# Design review: a minibinder against a DUF302 domain-containing protein

The target was a DUF302 domain-containing protein from Bacillaceae.

Target sequence: MQFHYTVISPYAMEETLQKTEAALQEDGFGVLWRFDVAEKLQSKGLPFSHELQILEVCNPEEAHRVLAHNMMASYFLPCKIAVYTEREQVHIGMVKPTALISMLDTDELKQFAEDVERRIALAIDKVVQ

Starting binder sequence: GDDDDDDDDEEELARMLRELQEIRDDYAKNGKMSKDDERRLVKLLEQFMGMLESNSPGMALVFMMITELLRILLSD

Predicted starting complex, target first:
Amino acid sequence: MQFHYTVISPYAMEETLQKTEAALQEDGFGVLWRFDVAEKLQSKGLPFSHELQILEVCNPEEAHRVLAHNMMASYFLPCKIAVYTEREQVHIGMVKPTALISMLDTDELKQFAEDVERRIALAIDKVVQ
Amino acid sequence: GDDDDDDDDEEELARMLRELQEIRDDYAKNGKMSKDDERRLVKLLEQFMGMLESNSPGMALVFMMITELLRILLSD
């Protein structure tokens, strides 16, 4: 199956970012860090023709609980969401936590990964409808 | 029917992983990403974005390495 969940936004980049952050906060995911990849790359004189923002997000209650139980969860926390332009369309995407967990070959984090993935996917869906 | 793998992606992902590992190793030695490695990273990011329909399990690992190196590049 696909390693990612990605949707196309009907909004421009800035509005997409604002709606994405708001939808994530509604489900308890705070944005810990955001960086404007396109802006930084362009400031370094590197050719890059797309807009790309990466959001690192975390549900603090769940992160605290899961890290206390199994520190290997730090390999996929915080979750990363990419908001980028491709073929003149704004996309919102994430690597599925379940895809990352399958690489660790551990079942004890599977339910956590499924729950986080479902809730972030629902937040992303709210942005686009 | 024919059992074709979609796995030109696997070969490309393996090459991308090796290239990402070289960039990481150079950074570990030098404490800074060279100009050429910055360009290589941007190309790898563009290649990865062109492969988003792939189902290969290596996609998640390549994404993790690209974002780790982007964090290094963009945190300076």
């Amino acid at each position: 199956m696909q390693f990612h969940y990605t949707v196309i936004s009907p909004y421009a980049m800035e509005e997409t970012l604002q709606k994405t952050e708001a939808a994530l906060q509604e489900d308890g995911f705070g944005v810990l860090w955001r960086f404007d990849v396109a802006e930084k790359l362009q400031s370094k004189g590197l050719p890059f023709s797309h807009e790309l923002q990466i959001l690192e997000v975390c549900n603090p209650e769940e992160a605290h609980r899961v890290l206390a139980h199994n520190m290997m969860a730090s390999y996929f926390l915080p979750c990363k969401i990419a908001v980028y332009t491709e073929r003149e369309q704004v996309h919102i995407g994430m690597v599925k936590p379940t895809a990352l967990i399958s690489m660790l070959d551990t079942d004890e984090l599977k339910q956590f990964a499924e729950d986080v993935e479902r809730r972030i996917a629902l937040a992303i869906d709210k942005v686009v409808q | 029917g024919d059992d074709d793998d979609d796995d030109d992606d696997e070969e490309e992902l393996a090459r991308m992983l090796r290239e990402l590992q070289e960039i990481r190793d150079d950074y570990a030695k030098n404490g800074k990403m060279s100009k050429d490695d910055e360009r290589r990273l941007v190309k790898l990011l563009e290649q990865f974005m062109g492969m988003l329909e792939s189902n290969s399990p290596g996609m998640a690992l390549v994404f993790m390495m690209i974002t780790e190196l982007l964090r290094i590049l963009l945190s300076d």

Every structure and outcome here is a computed prediction, not a laboratory measurement.

## Helix 2 and the loop after it

The first variant, S54D, changed a serine in the binder loop between helices 2 and 3 that only grazed target F3. It was predicted to preserve affinity and was not kept. The aspartate was just as distant from F3, while binder M49 picked up target F48 and binder R71 picked up target F35. The position probably lay too far out for the added charge to matter.

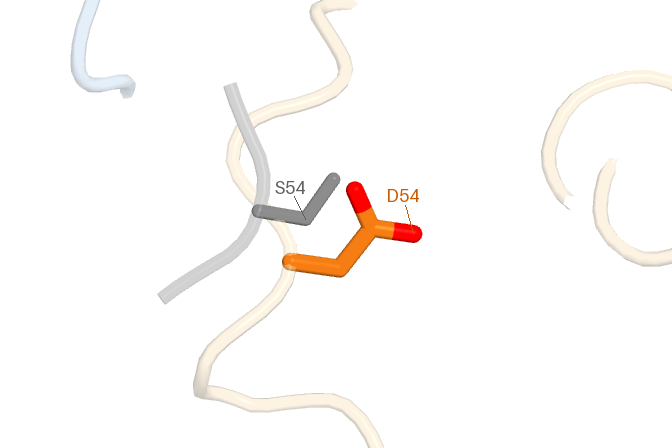
Close-up of S54D, with the old side chain gray and the new one orange; target residues, blue in these views, are too distant to be drawn here. Dashes in these pictures mark polar contacts in a single prediction; the text follows the consensus of the predictions, so the two can differ.

L45F replaced a leucine in binder helix 2 that rested against target F48 and L52. Relative to the starting design, it sharply lowered predicted affinity. No reliable bound structure emerged. Both side chains are hydrophobic, so shape was the likely problem: a rigid ring may not fit the space that the leucine filled.

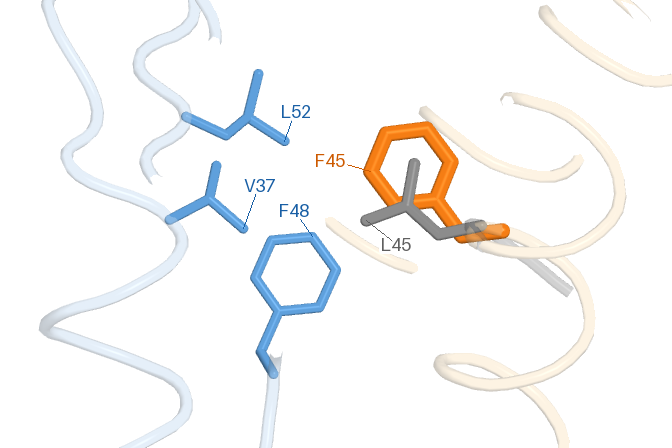
Close-up of L45F with target V37, F48 and L52.

F48W enlarged the helix 2 aromatic that lay against target F3. With this change, the binder was expected to grip about as tightly as before, and the starting design stayed in place. The tryptophan still met F3. Binder A60 gained target L100, and binder M49 traded target Y84 for target F48. The site apparently had room for a larger ring but no extra use for it.

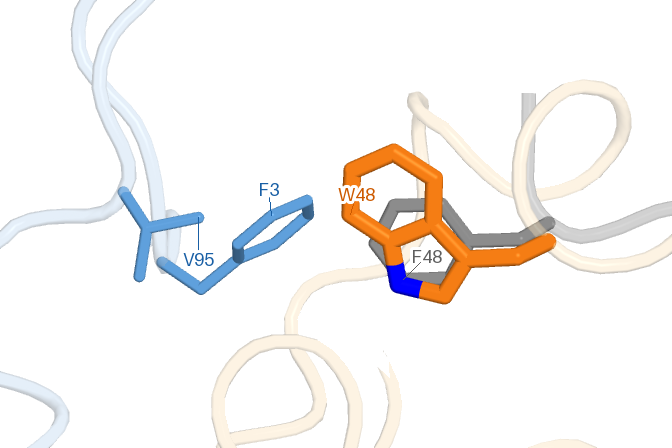
Close-up of F48W beside target F3 and V95.

## The first half of helix 3, and helix 1

L61V shortened a residue in binder helix 3 that had no consistent contact with the target. The variant was modelled as affinity-preserving and set aside. The valine touched target M103, and binder M64 reached target K80. These additions were presumably too peripheral to matter.

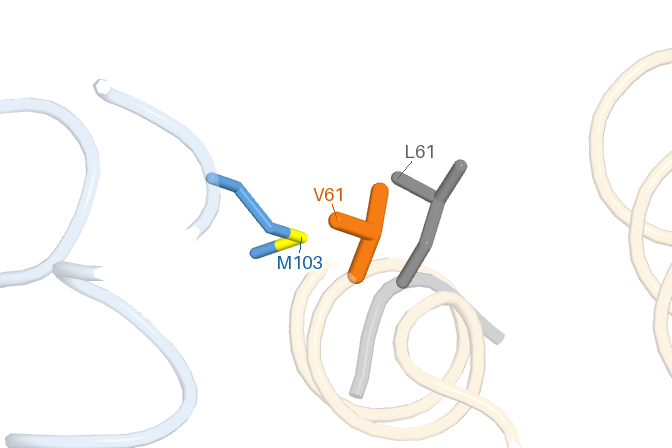
Close-up of L61V next to target M103.

P57L replaced a proline at the start of binder helix 3, also without a consistent target contact. Against the starting design, it raised predicted affinity and became the best design so far. The leucine packed against target M1 and A99. It probably extended the hydrophobic interface to a surface that the compact proline ring could not reach, although freeing the backbone may also have helped.

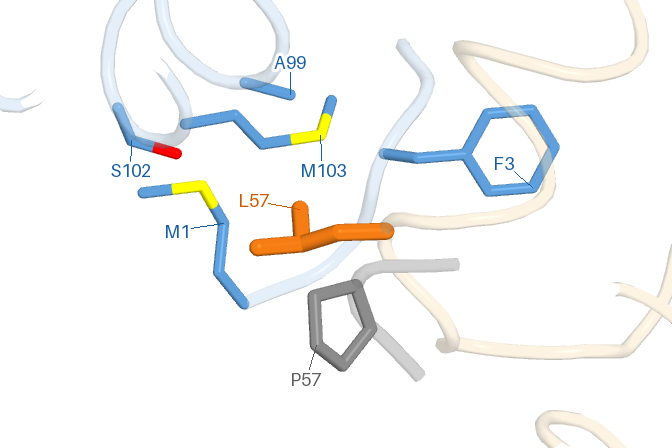
Close-up of P57L with target M1, F3, A99, S102 and M103.

E12V, made on the P57L background, removed a charge in binder helix 1 that had no lasting contact with the target. The modelled grip was about as tight as that of the best design so far, and the change was dropped. The valine did not engage the target either, which likely explains the result. Elsewhere, binder F48 contacted target F3 and the backbone of binder L52 hydrogen-bonded to target H4, both as in the starting design.

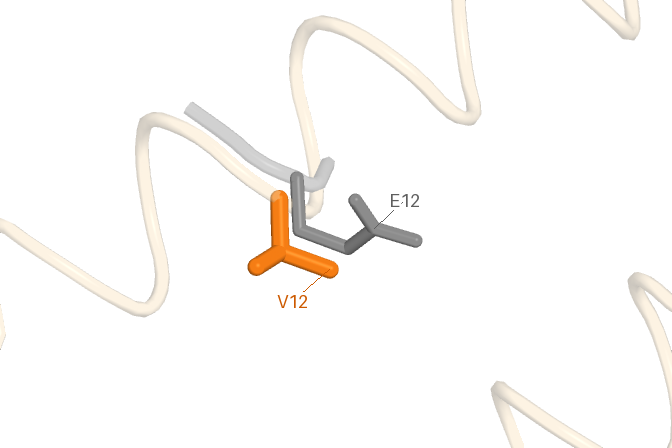
Close-up of E12V, with no target residue near enough to be drawn.

A60E put a glutamate in place of a helix 3 alanine that touched target F3. The variant was predicted to be strongly affinity-lowering, and it gave no dependable pose. The position faced a nonpolar patch that included target V95, A99, L100 and M103. A carboxylate there would probably have to shed its water without finding a polar partner.

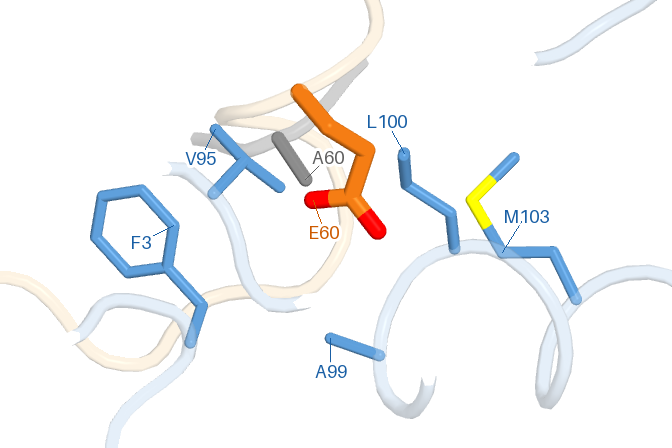
Close-up of A60E among target F3, V95, A99, L100 and M103.

F63Q replaced the helix 3 phenylalanine that packed against target K80 and V95. Compared with the best design so far, predicted affinity fell steeply. The binder could not be placed on the target with confidence. The ring had probably covered V95 and the hydrocarbon stem of K80, a job poorly suited to a smaller, polar amide.

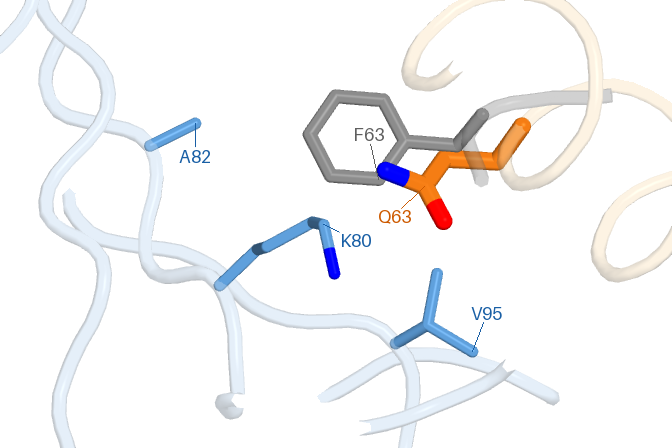
Close-up of F63Q with target K80, A82 and V95.

F63L swapped the same ring, with its contacts to target K80 and V95, for a leucine. The binder was expected to grip far more loosely than the best design so far. Again, no credible complex formed. Hydrophobicity alone thus seemed insufficient, and the site likely needed the size or flat face of the ring.

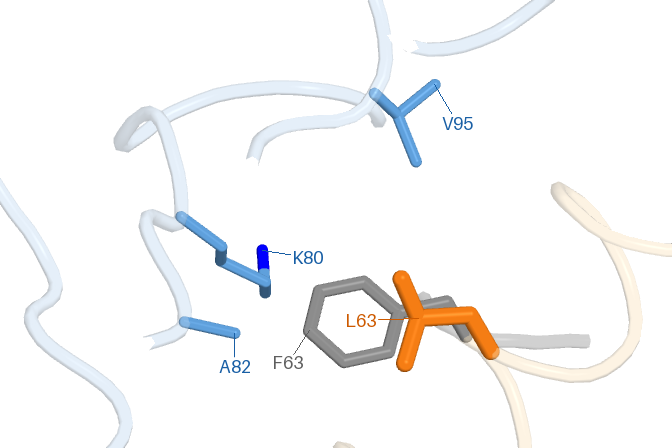
Close-up of F63L with target K80, A82 and V95.

## The binder's C-terminal end, and M49 in helix 2

L74E introduced a charge near the end of binder helix 3, where the leucine had packed against target F35, K40 and L41. The variant was predicted to be affinity-enhancing, making P57L+L74E the best design so far. The glutamate hydrogen-bonded to target W33 and lay against W33 and F35. Binder E38 also formed a salt bridge with target K44, binder F48 met target F3, and binder M49 met target F48.

This edge of the site mixed aromatic rings with lysines. It may have suited a glutamate, whose stem can pack while its charged tip stays near water and positive charge. With several contacts shifting together, the hydrogen bond could not be given sole credit.

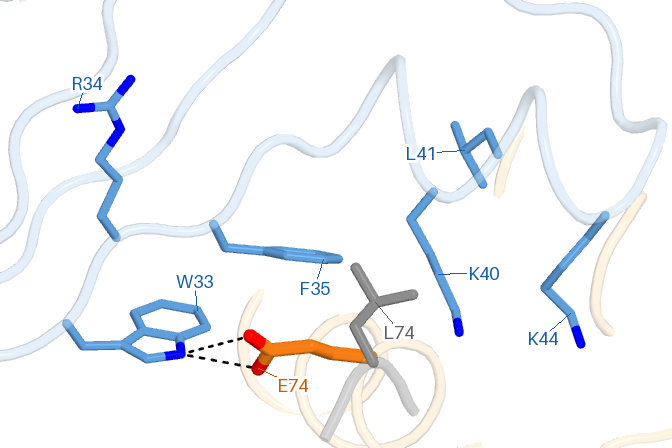
Close-up of L74E with target W33, R34, F35, K40, L41 and K44.

M49V shortened a helix 2 methionine that spanned target F48, H50 and Y84. With the best design so far as the baseline, it lowered predicted affinity. The valine touched only target E86, and binder D76 lost its backbone hydrogen bond to target K40. A short, branched side chain probably could not reach across the rings as the flexible methionine had.

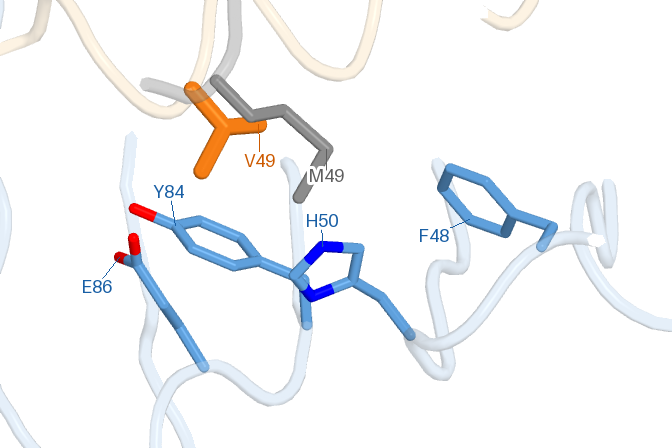
Close-up of M49V with target F48, H50, Y84 and E86.

L70G removed the helix 3 side chain that sat against target V37. The modelled grip became much looser than that of the best design so far, and no trustworthy bound arrangement was found. Glycine would both leave a hydrophobic gap and destabilize the helix, and this variant could not separate those effects.

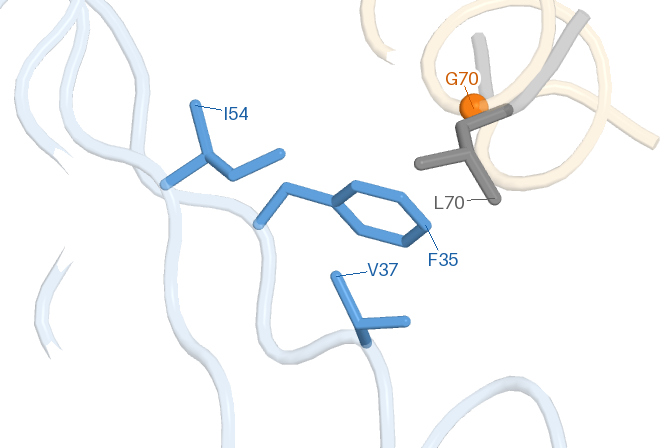
Close-up of L70G with target F35, V37 and I54.

D76Q neutralized the binder's C-terminal side chain, at a residue that had a salt bridge to target K44 and a backbone hydrogen bond to target K40. The variant was computed to preserve affinity and was not carried forward. The glutamine merely brushed both lysines. However, binder E74 took up a backbone hydrogen bond to K40, and binder L73 packed against target K40 and L41. The neighbors may have compensated, or the exposed salt bridge may have been worth little.

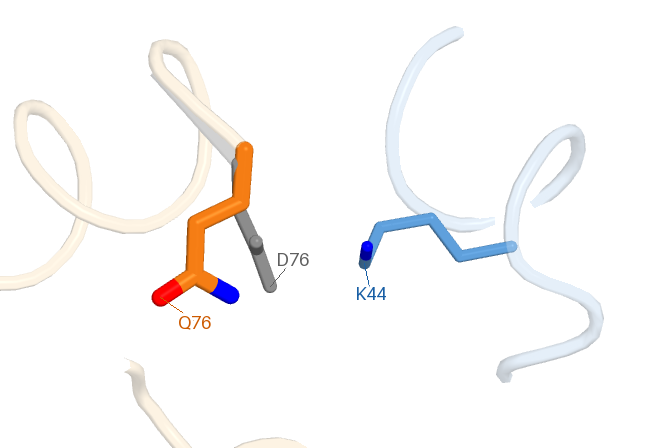
Close-up of D76Q near target K44.

L73S put a small polar residue in place of the helix 3 leucine lying along target K44. Predicted affinity dropped below that of the best design so far. The serine hydrogen-bonded to K44 through both backbone and side chain, binder F63 gained target I54, and binder E74 gained target K40. Farther away, binder M49 lost target F48, and binder L52 lost both its packing on target F3 and its backbone bond to target H4. Exposed hydrogen bonds, which compete with water, probably did not repay the lost packing.

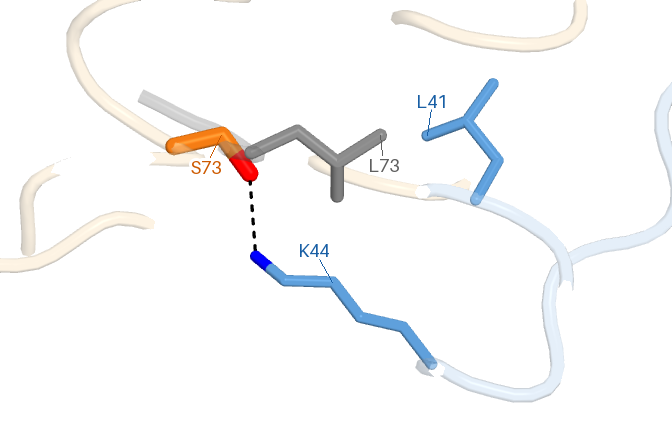
Close-up of L73S with target L41 and K44.

## Around the target's N-terminal strand and F48 loop

A60I enlarged the helix 3 alanine, which in this background lightly touched target F3, V95, L100 and M103. The binder was expected to hold about as tightly as the best design so far, and the alanine was retained. The isoleucine packed against target F3, A99 and M103. Binder F63 gained target F3 and binder E53 made a backbone hydrogen bond to target Q2, but binder L57 lost target A99 and binder M64 lost target L100. The extra bulk seemed only to redistribute the packing. It also suggested that charge, more than size, had been the trouble with A60E.

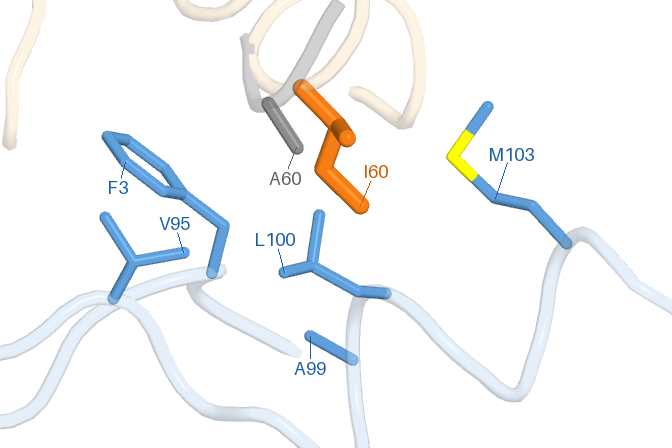
Close-up of A60I among target F3, V95, A99, L100 and M103.

F63L was tried again, now on P57L+L74E, where the phenylalanine still contacted target K80 and V95. The variant was predicted to be strongly affinity-lowering. This time a pose was obtained, in which the leucine kept V95 but not K80. Binder L52 also lost target F3, and binder E74 lost its hydrogen bond to target W33. This supported the inference that the full ring was needed to span the site.

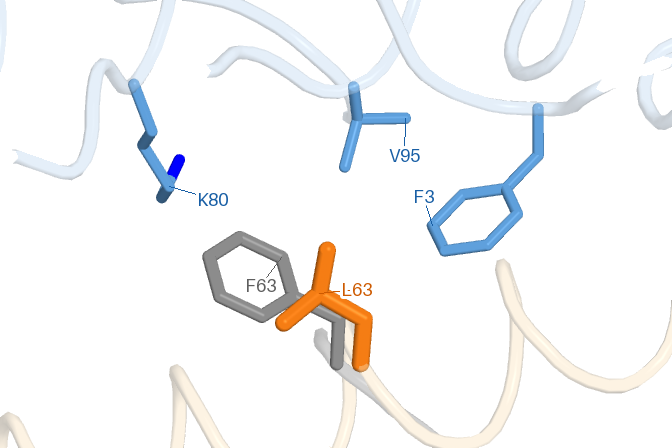
Close-up of F63L with target F3, K80 and V95.

E46M replaced a helix 2 glutamate that leaned on target F48. Predicted affinity stayed at the level of the best design so far, so the change was left out. The methionine kept that contact and added target H50, while binder D76 lost its backbone bond to target K40. Either side chain could apparently supply a hydrocarbon stem to rest on the ring.

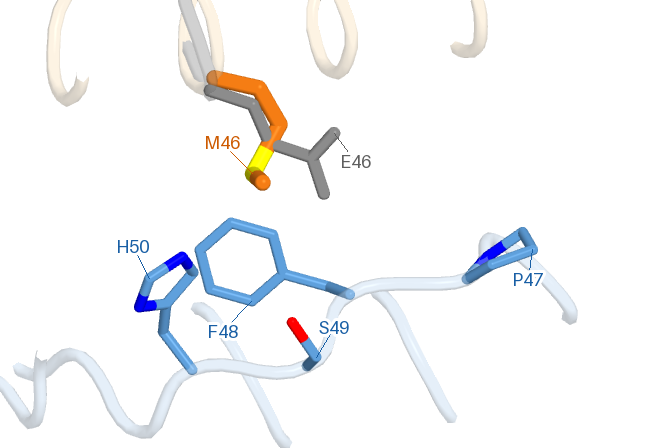
Close-up of E46M along target P47, F48, S49 and H50.

E53M made the same substitution in the binder loop after helix 2, where the glutamate only skimmed target Q2. The binder was expected to grip far more loosely than the best design so far. The methionine had no stable target contact, and binder E74 lost its hydrogen bond to target W33. These small differences did not explain so large a drop.

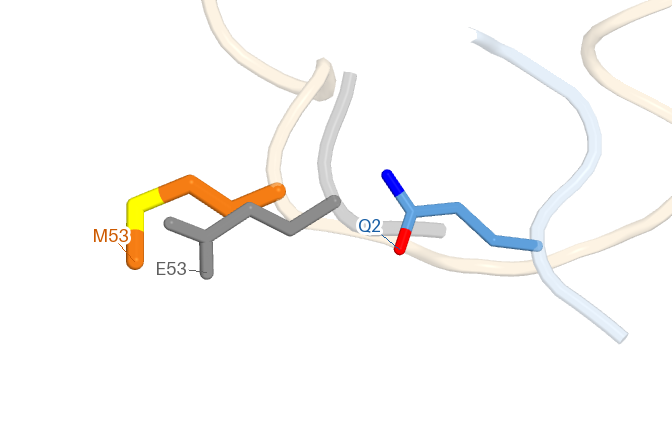
Close-up of E53M near target Q2.

L52M changed the neighboring loop leucine, which packed against target F3 and Y84 and made a backbone hydrogen bond to target H4. The variant was predicted to enhance affinity and was kept. The methionine retained F3 and the backbone bond, and packed against H4 in place of Y84. Its unbranched chain may have settled more closely along the target strand. Binder E74 lost its hydrogen bond to target W33 here too, so that bond appeared dispensable.

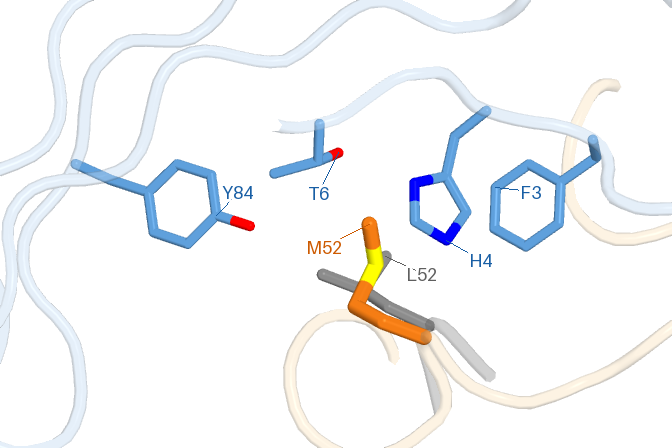
Close-up of L52M with target F3, H4, T6 and Y84.

## The resulting complex

The best design overall was L52M+P57L+L74E. It was predicted to bind much more strongly than the starting design, with a confidently modelled interface.

Final binder sequence: GDDDDDDDDEEELARMLRELQEIRDDYAKNGKMSKDDERRLVKLLEQFMGMMESNSLGMALVFMMITELLRILESD

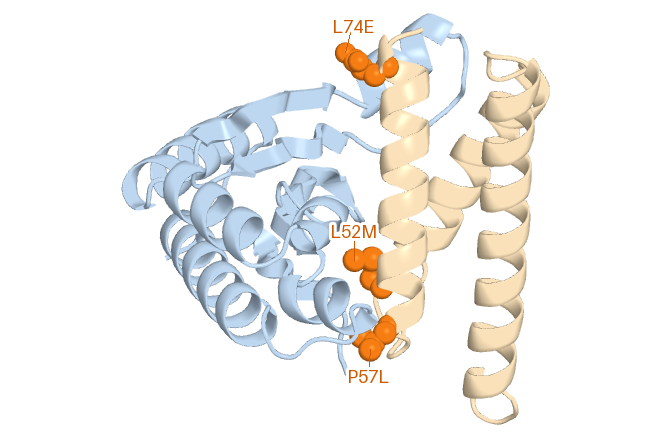
The whole final complex, with the target pale blue, the binder pale orange and the side chains that differ from the start shown as orange spheres.

## What this target wants from a binder

The predictions favored a well-fitted hydrophobic center, carried by binder helices 2 and 3. They called for an aromatic ring at binder position 63 against target K80 and V95, leucine at 45 against target F48 and L52, and leucine at 70 against target V37. A long, flexible M49 suited the target's F48, H50 and Y84, and binder L73 did better than serine along target K44.

Around target F3, the predictions favored nonpolar reach: leucine at binder 57 toward target A99, and methionine at binder 52 with its backbone bonded to target H4. Binder position 60 accepted alanine or isoleucine. At the other end, glutamate was preferred over leucine at binder 74, beside target W33 and F35. The modelled salt bridges from binder E38 to target K44 and from binder R71 to target E56 were never tested by changing those residues.

The predictions argued against charge at binder position 60, a ring at 45, smaller side chains at 49, 63, 70 or 73, and, for unclear reasons, methionine at 53. The substitutions tried at binder positions 12, 46, 48, 54, 61 and 76 made little predicted difference, even when they added contacts.